Scientist: The site on this PilZ domain-containing protein poses a chemical problem: greasy strand and helix surfaces lie among charged side chains and exposed backbone. How does a small helical binder satisfy them all?

The target sequence: MVIANSQDQKIELQNYLQRLTDATDPQPANIVELRIEERLSRTLPTLVAPWGENGPAIDQAMFVVTKNLSATGVSLISQTGIETENLLMVLLNQSEFRFLKGLVRYRRPIDGGFVQVGVELERIVDPCEFPKLLQLAKLIARLNRS

The starting binder: SEEEEEEEEEELLEKLLGNIRANLRYFFRNLKKEDGDDDDDEGKAIRKRLFWLFNRLAKNNPIVREVLKEEEEEEEQ

This is the structural model for those sequences.
């Protein structure tokens, strides 16, 4: 089912990001240099997968982490530049998660062999749109339970 | 049949878990790489954030704990 109003989709996404930010553990207060890079930031484990012509290619999912969250997007720290333009993304910090579709906007190499990848978040994806997302949800539940 | 569908689903889940474990191992190995003499302040700060994250994840995630344990044992050899 497609959300019919683009403003409603944007509001739902923004509400999810706000809840996620509120639910994430506070940053350590006494790390000065990390604090400068982590100001307004959340470091979350994340799965990303390419979004191909037939939907998300979950068999190519890989682990990355977020650097920060903004009102419209996420920056990621990855070992690769993430070669595709469209991504499935899942932020893995809580038992509550959402499947997100994002659009890669930039890639910036970081010393130490990592790449910062800027992603504009487009929408929350209903897992019923793609049967394999239900299977990925089972995997995520196993990862979150320890 | 239902039995065949259950087997196919479990095979997919096992493949996904294997891919994620391999990716975590590669991520952790790159994080422990000792080329940090040339890292700028941003690279050093990111490594500290990633170590902080992985230590937190290992408390509650047996897959992450297993990967970190395996990497520590390989380094000691």
């Amino acid at each position: 089912m497609v959300i019919a109003n683009s403003q409603d989709q944007k509001i739902e996404l923004q509400n999810y990001l706000q809840r996620l930010t509120d639910a994430t553990d506070p940053q350590p207060a006494n790390i000065v240099e990390l604090r400068i890079e982590e100001r307004l930031s959340r470091t979350l484990p994340t799965l990303v997968a390419p979004w191909g012509e037939n939907g998300p290619a979950i068999d190519q999912a890989m682990f990355v982490v977020t650097k920060n969250l903004s009102a419209t997007g996420v920056s990621l720290i990855s070992q690769t530049g993430i070669e595709t333009e469209n991504l499935l993304m899942v932020l893995l910090n809580q038992s509550e998660f959402r499947f997100l579709k994002g659009l890669v906007r930039y890639r910036r190499p970081i010393d130490g062999g990592f790449v910062q990848v800027g992603v504009e978040l487009e929408r929350i994806v209903d897992p019923c749109e793609f049967p394999k997302l239900l299977q990925l949800a089972k995997l995520i539940a196993r990862l979150n339970r320890s | 049949s239902e039995e065949e569908e259950e087997e196919e689903e479990e095979e997919l889940l096992e493949k996904l878990l294997g891919n994620i474990r391999a990716n975590l191992r590669y991520f952790f190995r790159n994080l422990k790489k000792e080329d940090g003499d040339d890292d700028d302040d941003e690279g050093k700060a990111i490594r500290k954030r990633l170590f902080w994250l992985f230590n937190r994840l290992a408390k509650n995630n047996p897959i992450v704990r297993e990967v970190l344990k395996e990497e520590e044992e390989e380094e000691e050899q």

Colleague: Every structure and binding outcome here is a computed prediction, with nothing measured. Swapped residues are the binder's and their partners the target's. Each mutant is built on, and compared with, the working design, the best so far.

Scientist: Take methionine in place of both Glu10, which grazes Arg142, and Leu53, which rests on Thr43, Pro45 and Val65. Bad news for binding?

Colleague: Yes, predicted binding suffers, and no reliable pose emerges. Flexible methionine may fill leucine's spot less snugly, but either swap could be responsible.

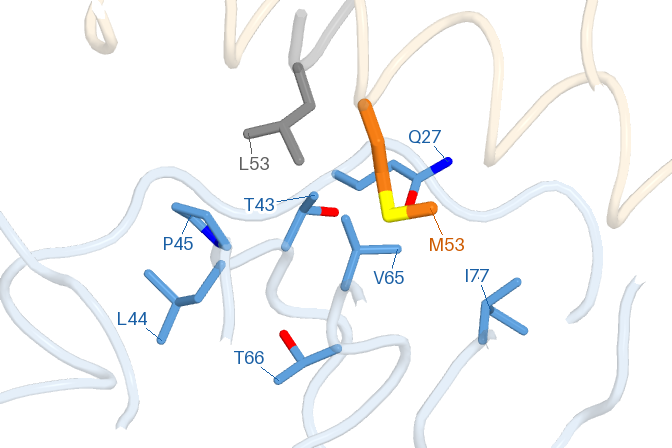
Methionine replacing Leu53 near Thr43, Pro45 and Val65, with the old side chain gray, the new orange and target residues blue. Each close-up shows one of several predicted models, with close polar atoms joined by dashes; the text goes by what most predictions agree on, which may be fewer bonds.

Scientist: Try tryptophan in place of Leu17, which touches Leu139, and asparagine in place of Arg47, which meets Phe114 and hydrogen-bonds to Gly112's backbone. How well does that bind?

Colleague: Less well, by prediction, and its placement is uncertain. Tryptophan may crowd the target helix, or asparagine may lack arginine's reach.

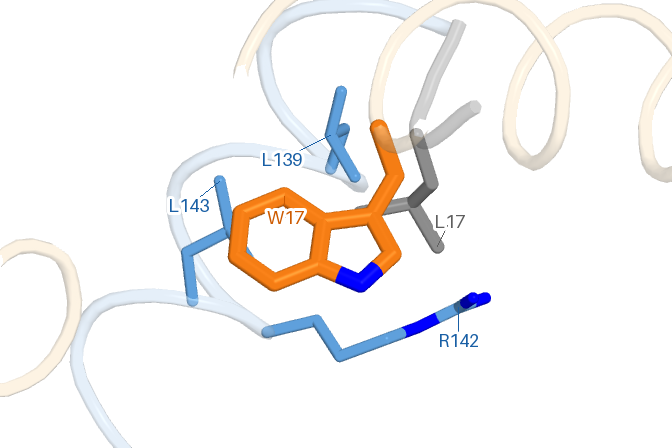
Tryptophan replacing Leu17 near Leu139, Arg142 and Leu143.

Scientist: Asn30 skims Gln79 and the Gly112 to Phe114 turn. With leucine there and alanine in place of Leu53, should binding be worse?

Colleague: Yes, it is predicted to be worse, with no trustworthy pose. Alanine plausibly leaves a gap over Pro45 and Val65.

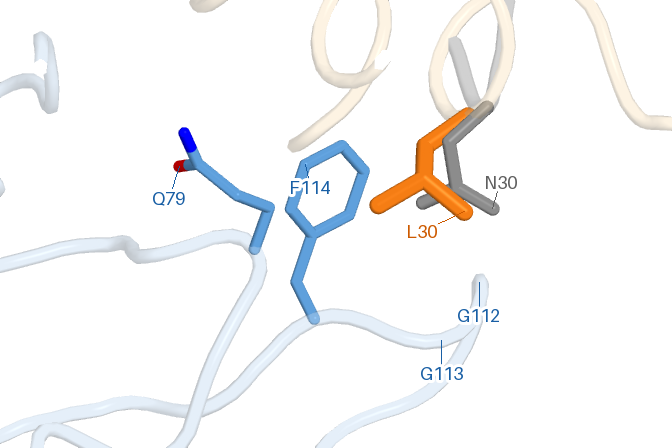
Leucine replacing Asn30 near Gln79, Gly112 and Phe114.

Scientist: Is it bad news to put proline in place of Arg47, and phenylalanine in place of Ile63, which leans on Leu143?

Colleague: Yes, expected binding falls. Phenylalanine reaches Leu92 as well as Leu143, but proline makes no lasting contact. The pose shifts, and the binder's loop loses its hydrogen bonds to Asp111 and Gly112. Proline may distort the second helix.

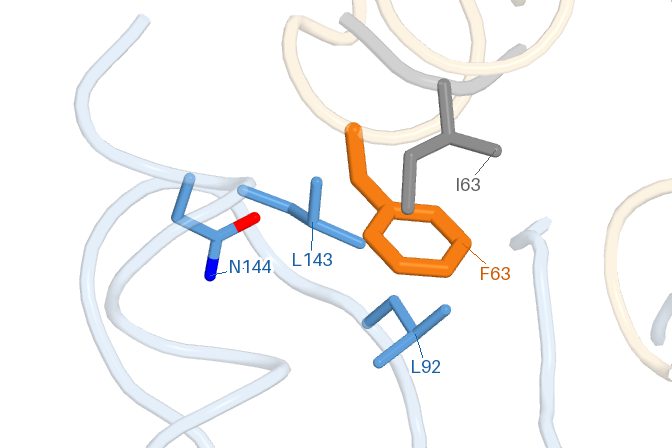
Phenylalanine replacing Ile63 near Leu92 and Leu143, with the old binder overlaid on the new pose.

Scientist: Asn23 touches Met62 and Phe63 and hydrogen-bonds to the latter's backbone. How does phenylalanine there fare, with tyrosine in place of Leu53?

Colleague: It is expected to bind about as well as before. In a shifted pose, the phenylalanine covers Phe63, Val64, Val65, Gln79 and Phe114, while tyrosine meets Thr43, Leu44 and Pro45. New packing may offset the lost hydrogen bond.

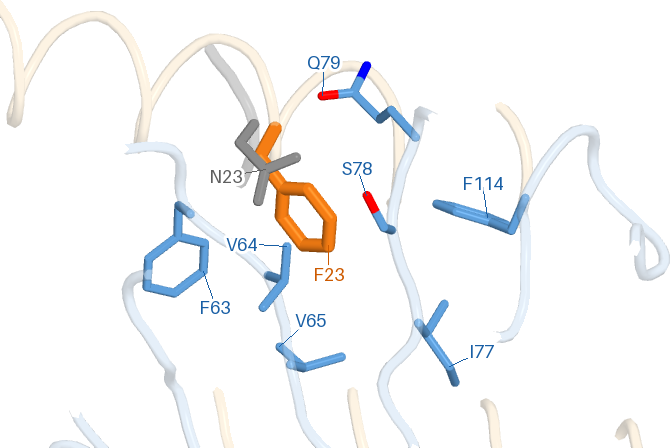
Phenylalanine replacing Asn23 near Phe63, Val65 and Phe114, with the old binder overlaid on the new pose.

Scientist: Arg49 hydrogen-bonds to Thr43 and Lys67's backbone, and Asn61 to Leu143's backbone. Should valine in place of Arg49 and serine in place of Asn61 weaken binding?

Colleague: Yes, the prediction is worse. Valine touches Gln27, Ile31 and Thr43, and serine only brushes Leu143. Neither keeps the hydrogen bonds, which likely explains the decline.

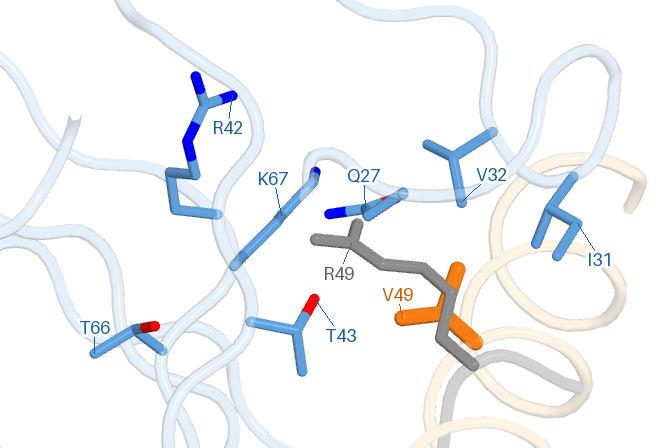
Valine replacing Arg49 near Gln27, Ile31, Thr43 and Lys67.

Scientist: Consider threonine in place of Ile46, which sits on Ile77 and Ile110, and leucine in place of Arg56, which pairs with Asp25. Bad news?

Colleague: Yes, modelled binding drops and the pose is unresolved. Small, polar threonine probably suits that greasy patch poorly, though a salt bridge goes too.

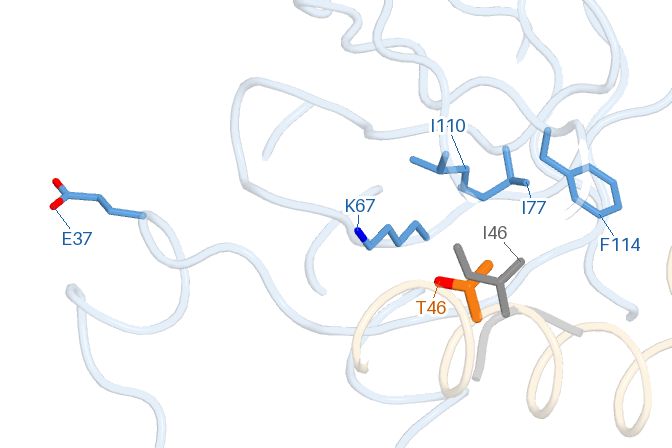
Threonine replacing Ile46 near Ile77, Ile110 and Phe114.

Scientist: Phe27 spans Phe63, Val64, Val65, Gln79 and Phe114. How is binding with leucine there and alanine in place of Arg47?

Colleague: Computed binding is weaker, with no dependable pose. Both swaps shrink side chains that cover Phe114, perhaps leaving it exposed.

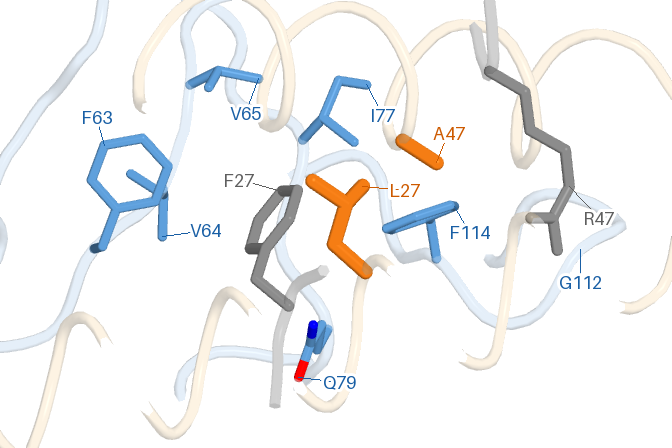
Leucine replacing Phe27 and alanine replacing Arg47 near Phe63, Val65 and Phe114, overlaid on the earlier pose.

Scientist: Glu42 forms salt bridges with Lys67 and Arg108 and touches Ile110. Should leucine there, with alanine in place of Arg56, bind worse?

Colleague: Yes, far worse by prediction, and no convincing pose appears. Both swaps remove salt bridges, and leucine offers that positive patch no countercharge, a plausible cause.

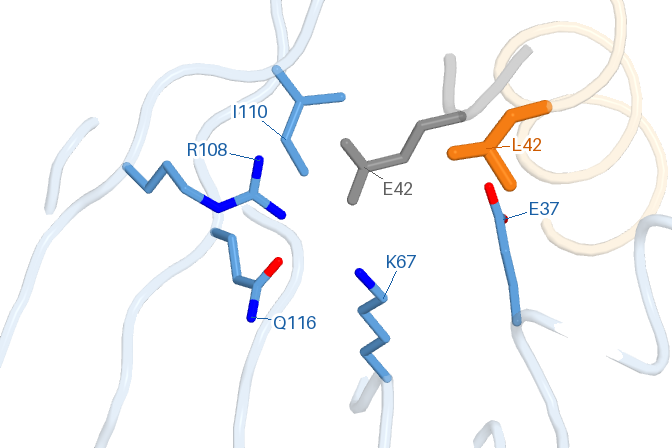
Leucine replacing Glu42 near Lys67, Arg108 and Ile110, overlaid on the earlier pose.

Scientist: Is valine in place of both Ala45, which has no stable partner, and Asn60, which grazes Ser146, bad news?

Colleague: No, the prediction is neutral, and neither valine adds contact. The binder's loop hydrogen bonds and its Arg56 salt bridge disappear, so those may be dispensable. The starting binder remains the working design.

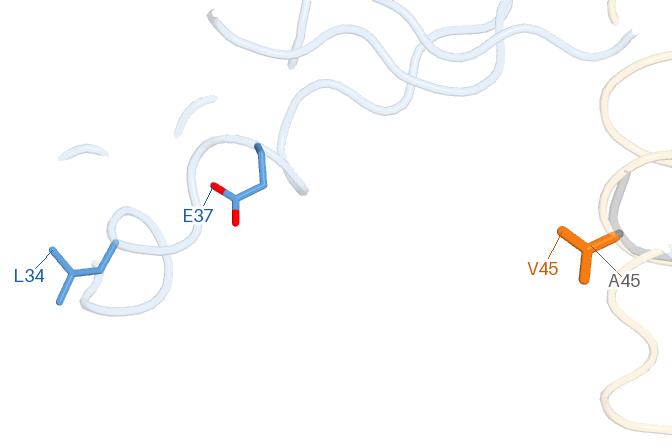
Valine replacing Ala45 near Leu34 and Glu37.

Scientist: What about valine in place of Asn30, beside the Gly112 turn, and tryptophan in place of Arg47, which bonds to it?

Colleague: That is expected to bind far less well, and it finds no credible pose. Valine is a poor helix former, and tryptophan may be too bulky there; the effects cannot be separated.

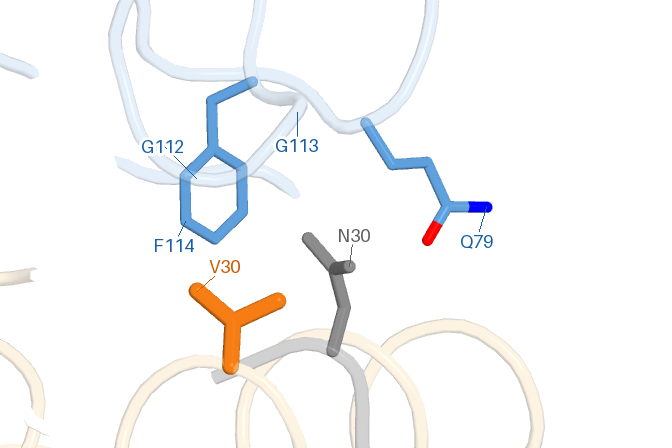
Valine replacing Asn30 near Gln79, Gly112 and Phe114.

Scientist: Should tyrosine in place of Asn30, by that same turn, and leucine in place of Ile46, on Ile77 and Ile110, bind worse?

Colleague: No, it is predicted to bind better, and it becomes the working design. Tyr30 lies against Gly112 and Phe114 and hydrogen-bonds to Asp111, while Leu46 meets Ile77, Asp111 and Phe114. The binder's loop lets go, but its Tyr26 now bonds to Gly112's backbone and touches Phe114. Enclosing that ring probably helps, though neither swap earns sole credit.

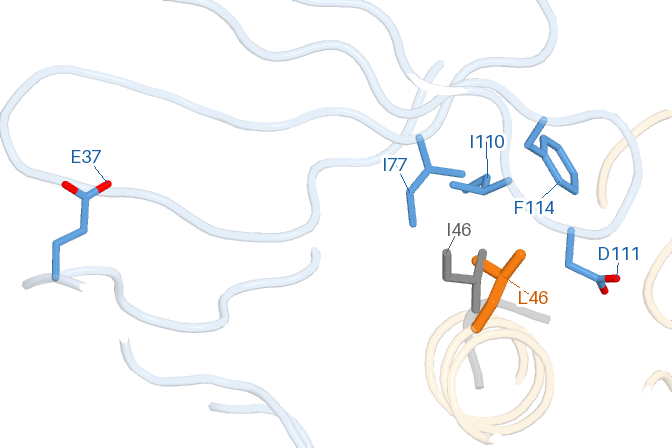
Leucine replacing Ile46 near Ile77, Asp111 and Phe114.

Scientist: Leu13 touches Leu139. Arg49 now pairs with Glu33 and hydrogen-bonds to Ser41, Thr43 and Lys67's backbone. Are methionine in place of Leu13 and tyrosine in place of Arg49 bad news?

Colleague: Yes, predicted binding suffers greatly. Methionine adds contact with Arg142 and Leu143, but tyrosine only rests against Gln27 and Ile77. As with valine there, losing arginine's polar network is the likelier cause.

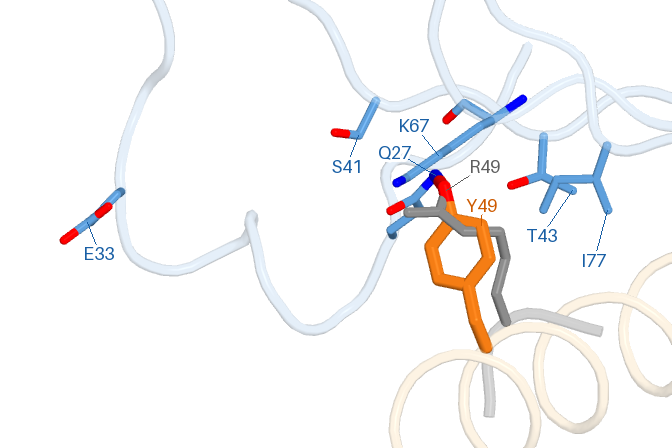
Tyrosine replacing Arg49 near Gln27, Glu33, Ser41, Thr43 and Lys67.

Scientist: Leu16 sits loosely near Ile58, Ala61, Leu136 and Leu139. How does isoleucine there do, with serine in place of Leu13?

Colleague: Predicted binding improves, and both swaps join the working design. Ile16 settles against Ile58 and Leu139, while Ser13 still touches Leu139. Isoleucine's branching may fit more closely, or the smaller serine may make room.

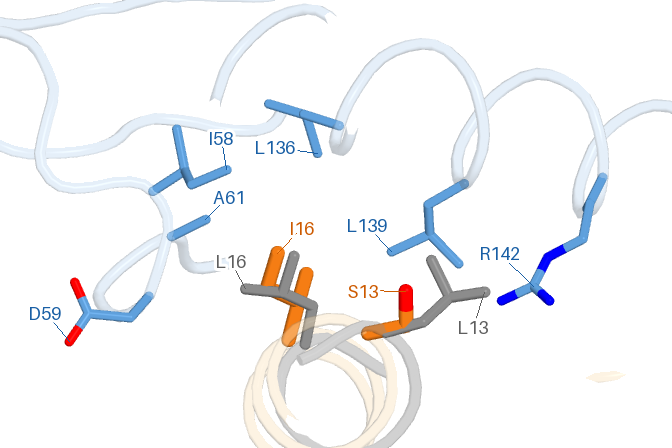
Isoleucine replacing Leu16 and serine replacing Leu13 near Ile58, Leu136 and Leu139.

Scientist: Glu9 touches Gln135 and pairs with Lys138, while Asp40 now has no steady partner. Should aspartate in place of Glu9 and proline in place of Asp40 weaken binding?

Colleague: No, modelled binding stays about the same, and neither swap is kept. Shorter aspartate trades the salt bridge for a hydrogen bond to Gln135, perhaps an even exchange. Proline stays clear of the target.

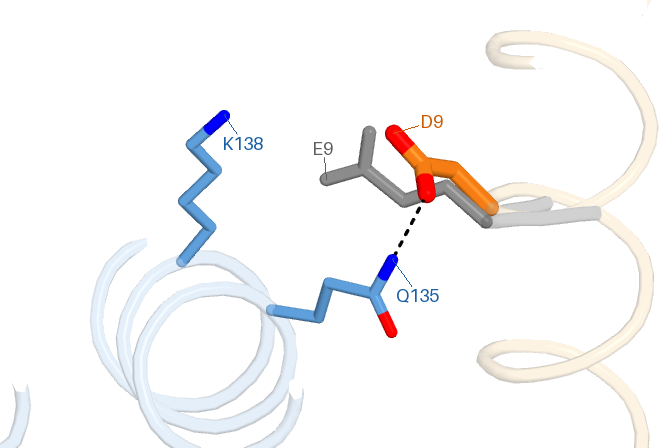
Aspartate replacing Glu9 near Gln135 and Lys138.

Scientist: Asn23 now hydrogen-bonds to Gln79 as well as Phe63's backbone, and Phe27 covers Phe63, Val65 and Phe114. Are isoleucine in place of Asn23 and lysine in place of Phe27 bad news?

Colleague: Yes, expected binding falls sharply, leaving no reliable pose. Isoleucine's side chain cannot hydrogen-bond, and lysine would bring charge into a hydrophobic patch, probably at a high cost.

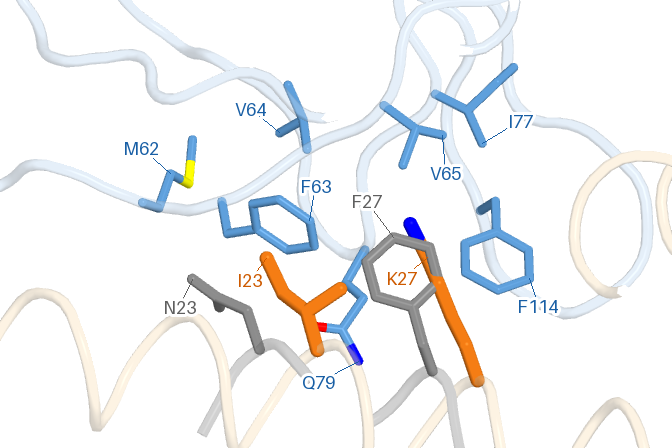
Isoleucine replacing Asn23 and lysine replacing Phe27 near Phe63, Val65, Gln79 and Phe114.

Scientist: And how is binding with histidine in place of Phe27, and isoleucine back in place of Leu46, which touches Ile77, Asp111 and Phe114?

Colleague: It is predicted to be far weaker. Histidine keeps only Phe114, and isoleucine touches only Ile110. The binder's Tyr26 and Arg49 also lose hydrogen bonds to Gly112 and Thr43. A smaller, more polar ring seems a poor match for Phe63 and Val65, though the reversal may contribute.

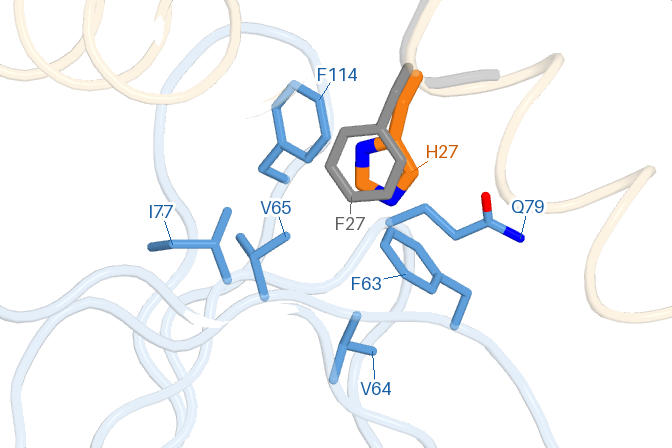
Histidine replacing Phe27 near Phe63, Val65 and Phe114.

Scientist: Which design comes out best overall?

Colleague: The one carrying Ser13, Ile16, Tyr30 and Leu46. It is predicted to bind far better than the start, with a confidently modelled interface.

Its sequence: SEEEEEEEEEELSEKILGNIRANLRYFFRYLKKEDGDDDDDEGKALRKRLFWLFNRLAKNNPIVREVLKEEEEEEEQ

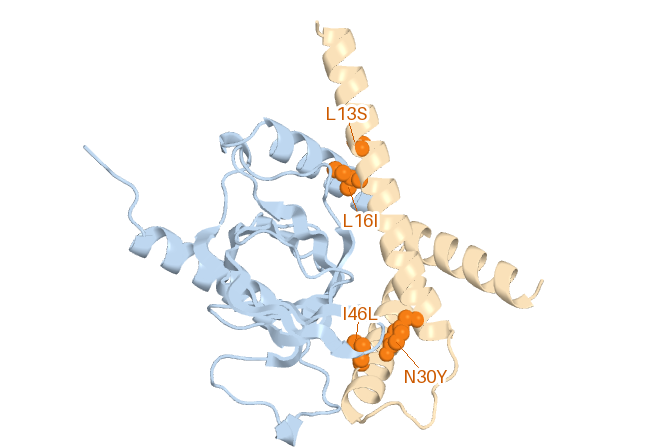
The final complex, with the target pale blue, the binder pale orange and the changed side chains as orange spheres.

Scientist: So what does this target want from a binder?

Colleague: With every swap paired, single positions remain inferences. The predictions favor a hydrophobic center: binder Phe27 over target Phe63, Val65 and Phe114, with Tyr26, Tyr30, Leu46 and Leu50 also surrounding Phe114. They favor binder Ile16 against target Ile58 and Leu139, with small Ser13 nearby, and a substantial side chain, such as leucine, at binder position 53.

Around that center they favor well-placed polar groups: binder Arg49 bonding to target Ser41, Thr43 and Lys67, binder Glu42 facing target Arg108, and binder Asn23 meeting the target's Phe63 backbone, although phenylalanine there is tolerated in a shifted pose. Binder positions 9, 40, 45 and 60 look forgiving. The predictions argue against shrinking or charging the binder's Phe27, making its position 46 polar, or trading its Glu42 or Arg49 for uncharged bulk. Every mutant lacking its Arg47 is also predicted to fare worse, so keep that too.